The target is soluble lytic murein transglycosylase from Thermosipho.

Target sequence: MDEKIEEYIEETCIANNVDPDLVKAIIMTESGGNTDAESYYARGLMQISKIALKEINDLYRLNLTWDDMFNPYHNISIGVLYLKRLIDYFITKYPYNPFSVNFAIMAYNFGIGMVNQWLRNTKPDNRFIDEYIPKETRDHLLDVMWWYTYFRNRKIDK

Starting minibinder sequence: SSDDIALLAIALMAPDVQPRNPSPKYVEEMKEAVKHFKESVEKDKGLSKIERERLEEMIARKEKRVKELEEELKKR

All structures and binding changes described here were computed, not measured, and reflect how a structure prediction model judged each variant's interface.

## Round 1: Pro15 to His

Mutating binder Pro15 to His, in the loop after the first helix, had a negative predicted effect. The proline had rested against target Asp139 and Leu142, whereas the histidine variant could not be placed reliably on the target. Proline restricts the backbone, so its loss may have loosened the loop. The starting sequence remained the working design.

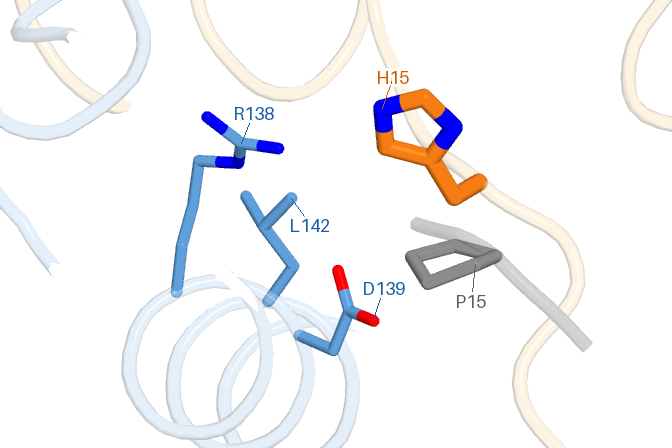
Binder Pro15 (gray) to His (orange), overlaid on the earlier pose, with target Arg138, Asp139 and Leu142 in blue. Dashes in these pictures mark polar contacts in a single prediction; the text goes by what most predictions agree on, which may be fewer bonds.

## Round 2: Leu8 to Ile

With Leu8 to Ile in its first helix, the binder was predicted to bind more tightly, and the mutation was kept. Leucine had only grazed target Thr149, and isoleucine just brushed Thr149 and Asn153. The benefit was probably indirect: binder Ala11, Met30 and Val34 gained contacts with target Thr149, Trp147 and Trp146, respectively, although binder Val17 lost target Asp143.

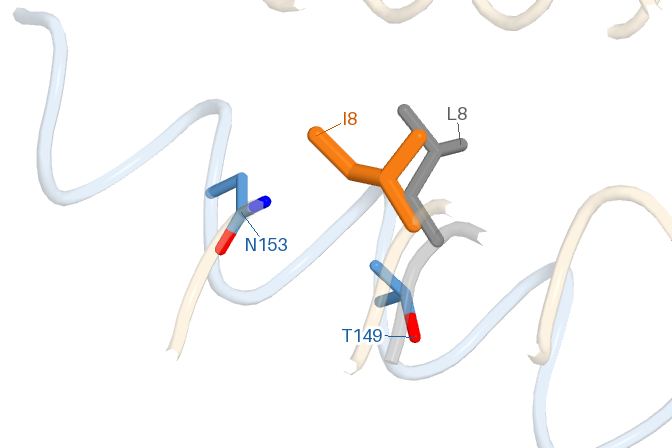
Binder Leu8 to Ile, beside target Thr149 and Asn153.

## Round 3: Glu29 to Asp

Glu29 to Asp, in the binder's second helix, came out behind in the prediction and was dropped. Glutamate had lain against target Met28 and Trp147 and formed a salt bridge with Arg154. Aspartate kept only the Trp147 contact, suggesting that the same charge on a shorter side chain fitted less well. Nearby, binder Glu32 replaced His36 against target Tyr150.

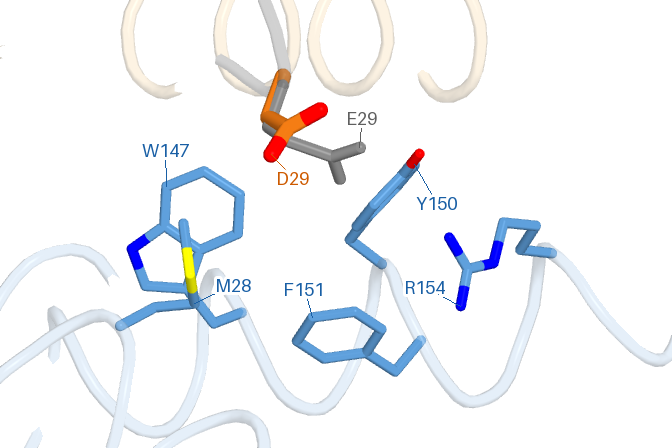
Binder Glu29 to Asp, with target Met28, Trp147, Tyr150 and Arg154.

## Round 4: Phe37 to Leu

The modelled interface improved with Phe37 to Leu in the binder's second helix, and the mutation joined the working design. Phenylalanine had contacted target Trp146, Thr149 and Tyr150, while leucine only skimmed Trp146.

The binder also shifted, bringing its Leu7 against target Trp146 and Thr149 and its Ile10 against Trp146. Binder Ala11 drew back from target Trp146 and Thr149, and binder Ala14 from target Leu142. Removing the bulky ring may have let the first helix settle more favorably.

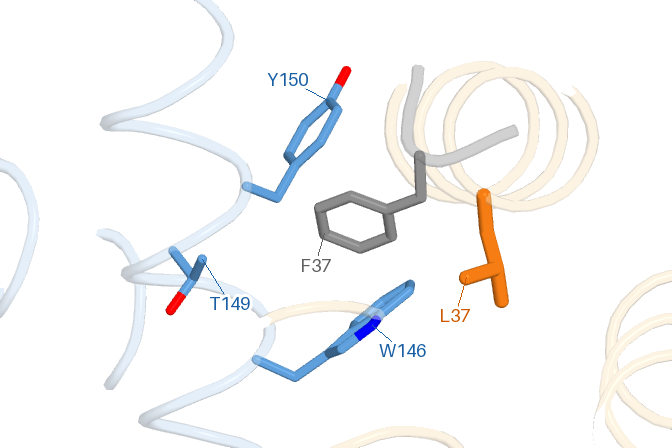
Binder Phe37 to Leu, near target Trp146, Thr149 and Tyr150.

## Round 5: Ala33 to Leu

Ala33 to Leu, also in the binder's second helix, was expected to hurt badly and was not kept. Alanine had nestled among target Trp146, Trp147 and Tyr150; with leucine, the model found no convincing bound arrangement. These aromatic rings probably leave room for little more than a methyl group.

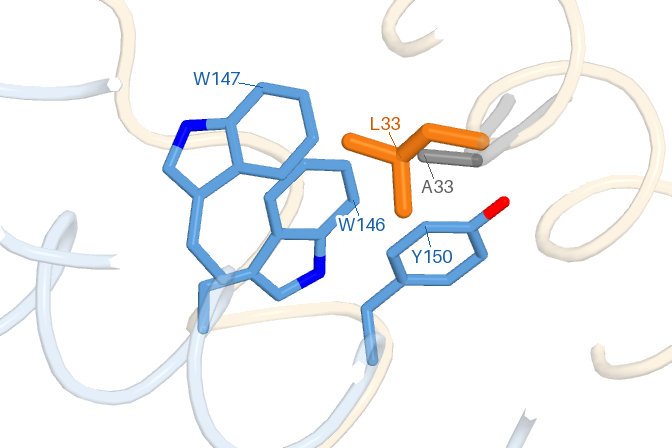
Binder Ala33 to Leu, superimposed on the earlier pose, with target Trp146, Trp147 and Tyr150.

## Round 6: Glu29 to Asp

Made in the binder that now carried Leu37, Glu29 to Asp had a strongly negative predicted effect. Aspartate retained glutamate's contacts with target Met28 and Trp147 and the Arg154 salt bridge, and added packing and a hydrogen bond with Tyr150.

The losses lay elsewhere: binder Asp3 left target Asn153, binder Met30 left target Trp146, and binder Met13 lost a backbone hydrogen bond to target Arg138. Accommodating the shorter acid may have disturbed the wider fit. Glutamate stayed.

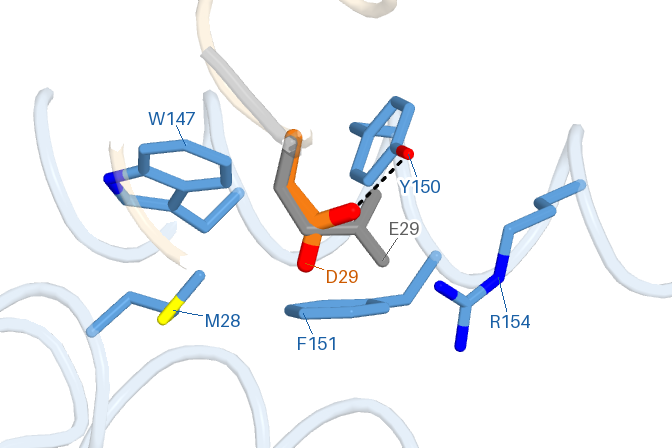
Binder Glu29 to Asp, among target Met28, Trp147, Tyr150 and Arg154.

## Round 7: Met30 to Trp

Mutating Met30 to Trp in the second helix gave a binder predicted to bind far more weakly. Methionine had leaned on target Trp146 and Trp147, but the variant's placement was uncertain. A large, rigid indole probably could not follow that surface as flexible methionine did, and the working design was unchanged.

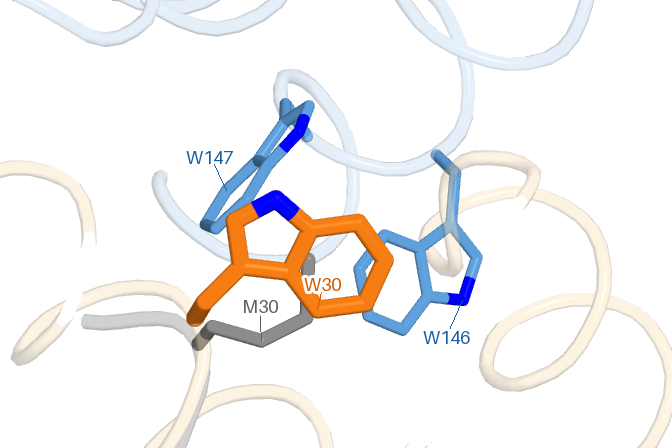
Binder Met30 to Trp, overlaid on the earlier pose, with target Trp146 and Trp147.

## Round 8: Glu29 to Arg

The modelled interface deteriorated sharply with binder Glu29 to Arg, which was discarded. Glutamate had touched target Met28 and Trp147 and paired with Arg154, whereas arginine yielded no dependable complex. Reversing the charge would plausibly turn that salt bridge into repulsion, and the extra length may also have fitted poorly.

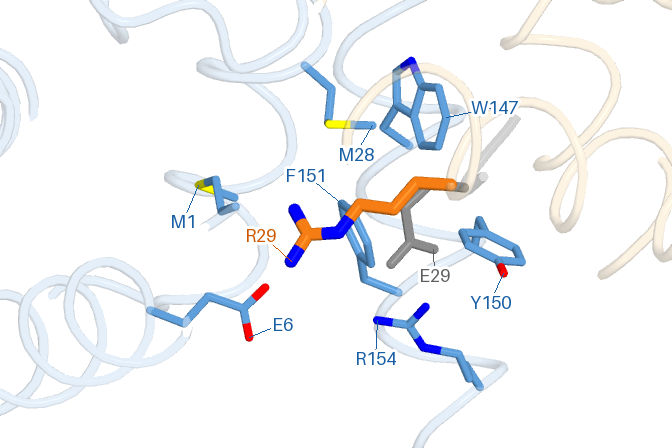
Binder Glu29 to Arg, laid onto the earlier pose, with target residues including Glu6, Met28, Trp147 and Arg154.

## Round 9: Met30 to Gln

Binder Met30 to Gln came out far behind in the prediction, so methionine stayed. In place of a complex with methionine against target Trp146 and Trp147, the model gave no trustworthy arrangement. Glutamine is similar in size but polar. Together with the tryptophan result, this suggests that the position needs both a hydrophobic surface and moderate bulk.

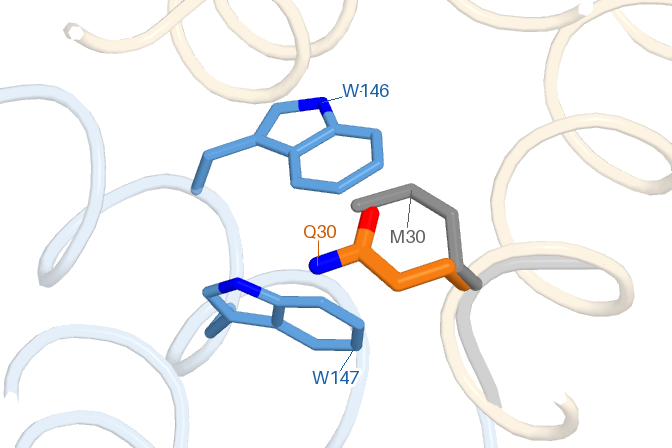
Binder Met30 to Gln, superimposed on the earlier pose, beside target Trp146 and Trp147.

## Round 10: Asp16 to Tyr

The predicted effect of Asp16 to Tyr, in the binder's loop, was strongly negative, and it was not adopted. Aspartate had made glancing contact with target Lys135 and Asp139. Tyrosine found no consistent partner, and the backbone hydrogen bond from binder Met13 to target Arg138 disappeared. Aspartate may support the loop's shape or complement the nearby lysine's charge.

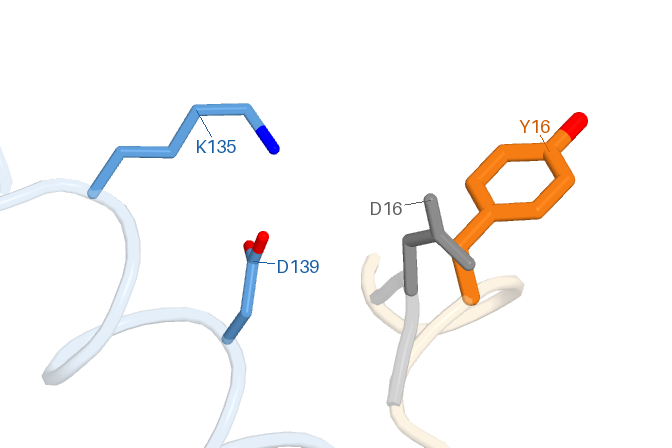
Binder Asp16 to Tyr, near target Lys135 and Asp139.

## Round 11: Leu37 to Ile

With Leu37 to Ile, the binder was predicted to bind much more weakly, and leucine was retained. Leucine had scarcely reached target Trp146, yet its isomer left the binding mode unresolved. So light a contact does not explain the result. Isoleucine branches closer to the backbone, which might disturb packing within the binder.

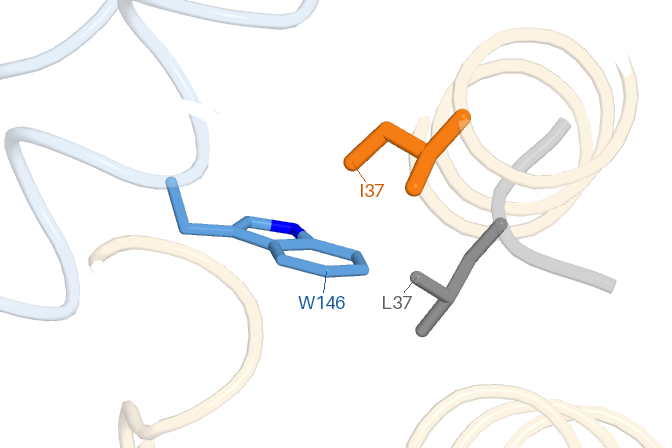
Binder Leu37 to Ile, beside target Trp146.

## Round 12: Ala11 to Leu

Ala11 to Leu, in the binder's first helix, was expected to hurt considerably and was set aside. Alanine had only brushed target Trp146, and the leucine variant could not be positioned with confidence. A light contact need not mean spare room: leucine may have crowded the tryptophan or the binder's own helices.

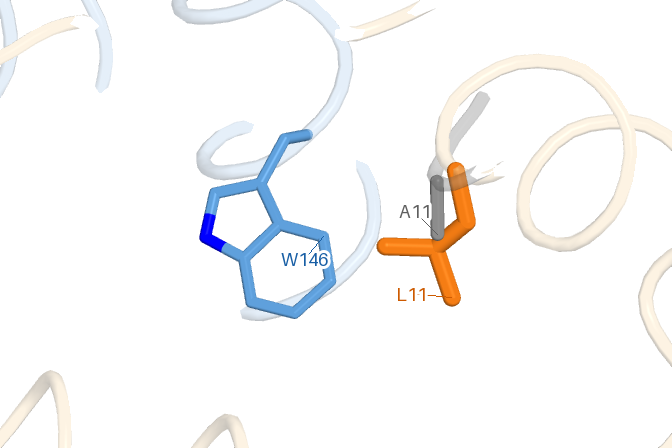
Binder Ala11 to Leu, next to target Trp146.

## Round 13: Tyr26 to Ile

Mutating Tyr26 to Ile, early in the binder's second helix, made the modelled interface deteriorate severely. Tyrosine had spanned target Met28, Gly32 and Trp147, linking stretches far apart in sequence. No reliable complex emerged with isoleucine, which presumably lacked the ring's reach and flat face. The working design kept tyrosine.

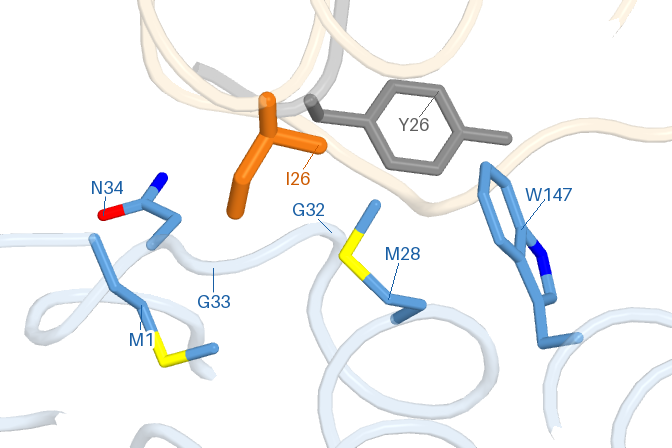
Binder Tyr26 to Ile, overlaid on the earlier pose, with target residues including Met28, Gly32 and Trp147.

## Round 14: Ile10 to Thr

Ile10 to Thr, in the binder's first helix, came out ahead in the prediction and was carried forward. Isoleucine had contacted target Leu142, Met145 and Trp146. Threonine gave up Leu142, kept the others, and added packing and a hydrogen bond with target Thr149. Finding a partner for its hydroxyl may have outweighed the lost hydrophobic surface.

Elsewhere, binder Ala14 and His36 gained target Trp146 and Tyr150, respectively. Binder Asp3 moved from target Asn153 to Ile156, and binder Met13 lost its backbone hydrogen bond to target Arg138, so that bond appears dispensable.

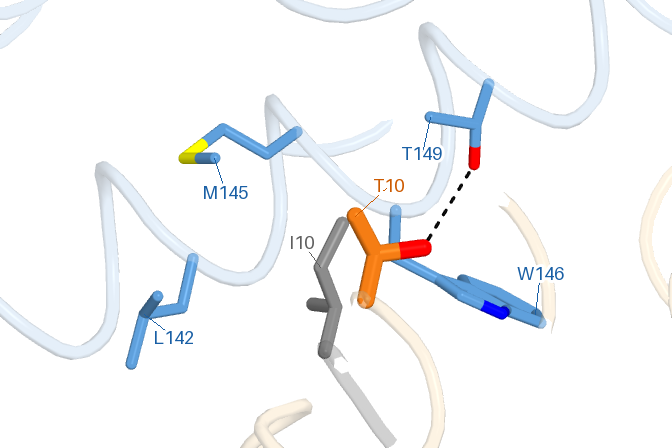
Binder Ile10 to Thr, with target Leu142, Met145, Trp146 and Thr149.

## Round 15: Glu29 to Asp

In the binder containing Thr10, Glu29 to Asp was predicted to weaken binding greatly and was rejected. Both acids contacted target Trp147, hydrogen-bonded to Tyr150 and formed the Arg154 salt bridge. Aspartate also reached target Met28 and avoided glutamate's close approach to the like-charged target Glu6.

However, binder Asp4 and His36 lost their hydrogen bonds to target Asn153, and His36 left target Tyr150, to which binder Glu32 gained a hydrogen bond. Glutamate's length may let the salt bridge form without displacing other contacts.

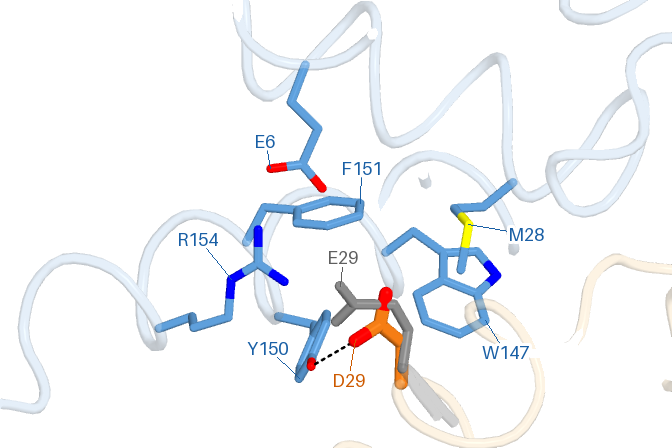
Binder Glu29 to Asp, with target Glu6, Met28, Trp147, Tyr150 and Arg154.

## Round 16: Lys62 to Asn

Lys62 to Asn, in the binder's third helix, fell far behind in the prediction and was dropped. Lysine had lain against target Trp146, while the asparagine variant had no well-defined placement. Lysine's long hydrocarbon stem can cover an aromatic ring in a way that a short, polar amide probably could not.

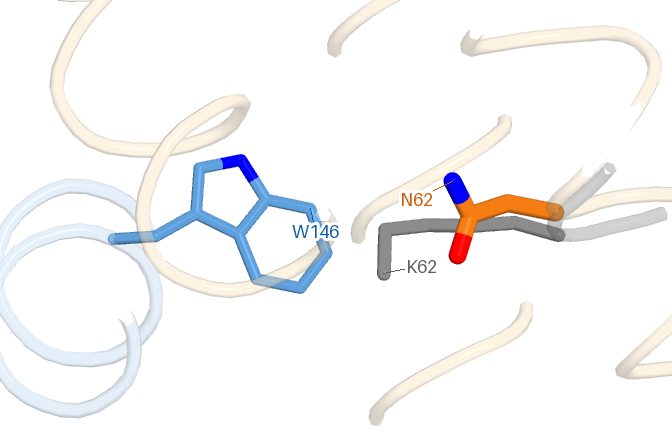
Binder Lys62 to Asn, laid onto the earlier pose, beside target Trp146.

## Round 17: Ser23 to Ile

For Ser23 to Ile, just before the binder's second helix, the predicted effect was large and negative. Serine had sat against target Gly33 and hydrogen-bonded to the backbones of Gly32 and Gly33, including a backbone-to-backbone bond with Gly32. Isoleucine touched only target Asn34, probably because this exposed backbone suits a small hydroxyl-bearing residue.

Binder Met58 also lost target Trp146. Binder Ala33 gained target Trp147 and binder Glu29 moved away from target Glu6, but this apparently did not compensate. Serine stayed.

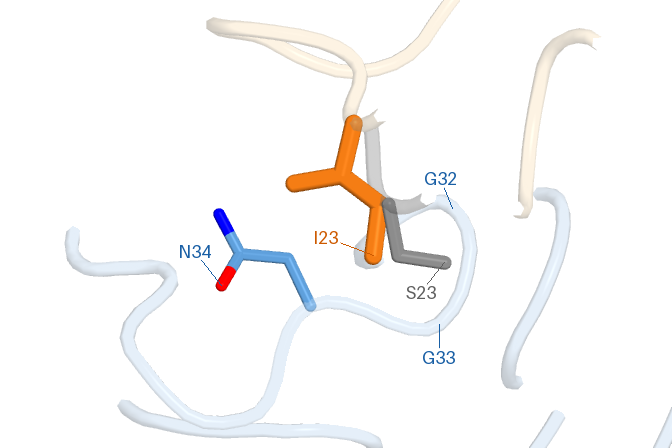
Binder Ser23 to Ile, near target Gly32, Gly33 and Asn34.

## Round 18: Asp3 to Glu

Asp3 to Glu, near the start of the binder's first helix, was expected to help and entered the working design. Aspartate had contacted target Ile156, and glutamate reached Asn153 as well. Binder Ala6 and Leu7 also gained target Thr149 and Asn153, respectively. With the charge unchanged, the benefit probably came from added reach and closer packing.

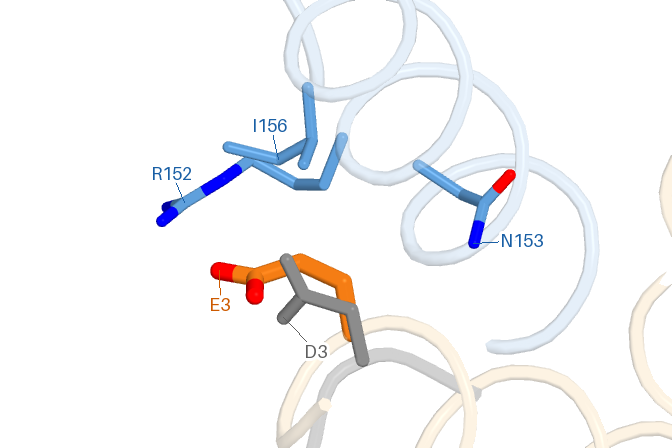
Binder Asp3 to Glu, with target Arg152, Asn153 and Ile156.

## What the predictions favor

The best design combined Asp3 to Glu, Leu8 to Ile, Ile10 to Thr and Phe37 to Leu. It came out far ahead of the start in the prediction, with a confidently modelled interface.

Final sequence: SSEDIALIATALMAPDVQPRNPSPKYVEEMKEAVKHLKESVEKDKGLSKIERERLEEMIARKEKRVKELEEELKKR

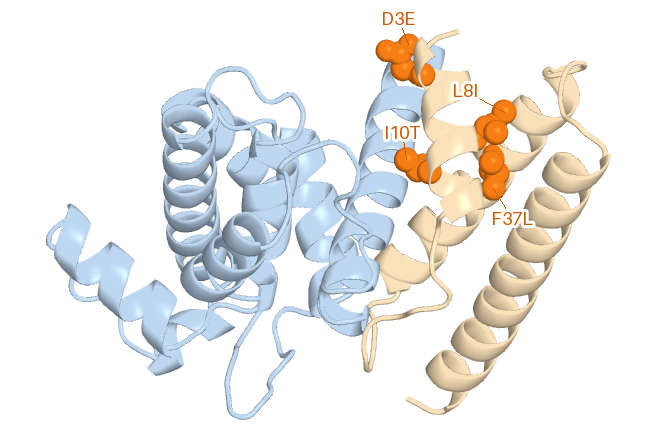
The final complex, with the target pale blue, the binder pale orange and the side chains that differ from the start as orange spheres.

The predictions favor a close fit around target Trp146, Trp147 and Tyr150. On the binder, that means an aromatic ring at position 26, a flexible hydrophobic methionine at 30, a small alanine at 33 and a long lysine at 62.

Around this center, they favor polar binder residues of the appropriate length: Glu29 for target Arg154 and Tyr150, Ser23 for the backbone at target Gly32, Thr10 for target Thr149, and Glu3 for target Asn153 and Ile156. The binder's loop did better with Pro15 and Asp16 intact. Binder Ile8, Ala11 and Leu37 mattered despite little direct contact, possibly by setting how the helices sit.

The predictions argue against added bulk at binder positions 11, 30 and 33, a polar amide at 30 or 62, and isoleucine at 23, 26 or 37. They also disfavor reversing or shortening Glu29: aspartate came out behind in every background tried, even when its salt bridge survived.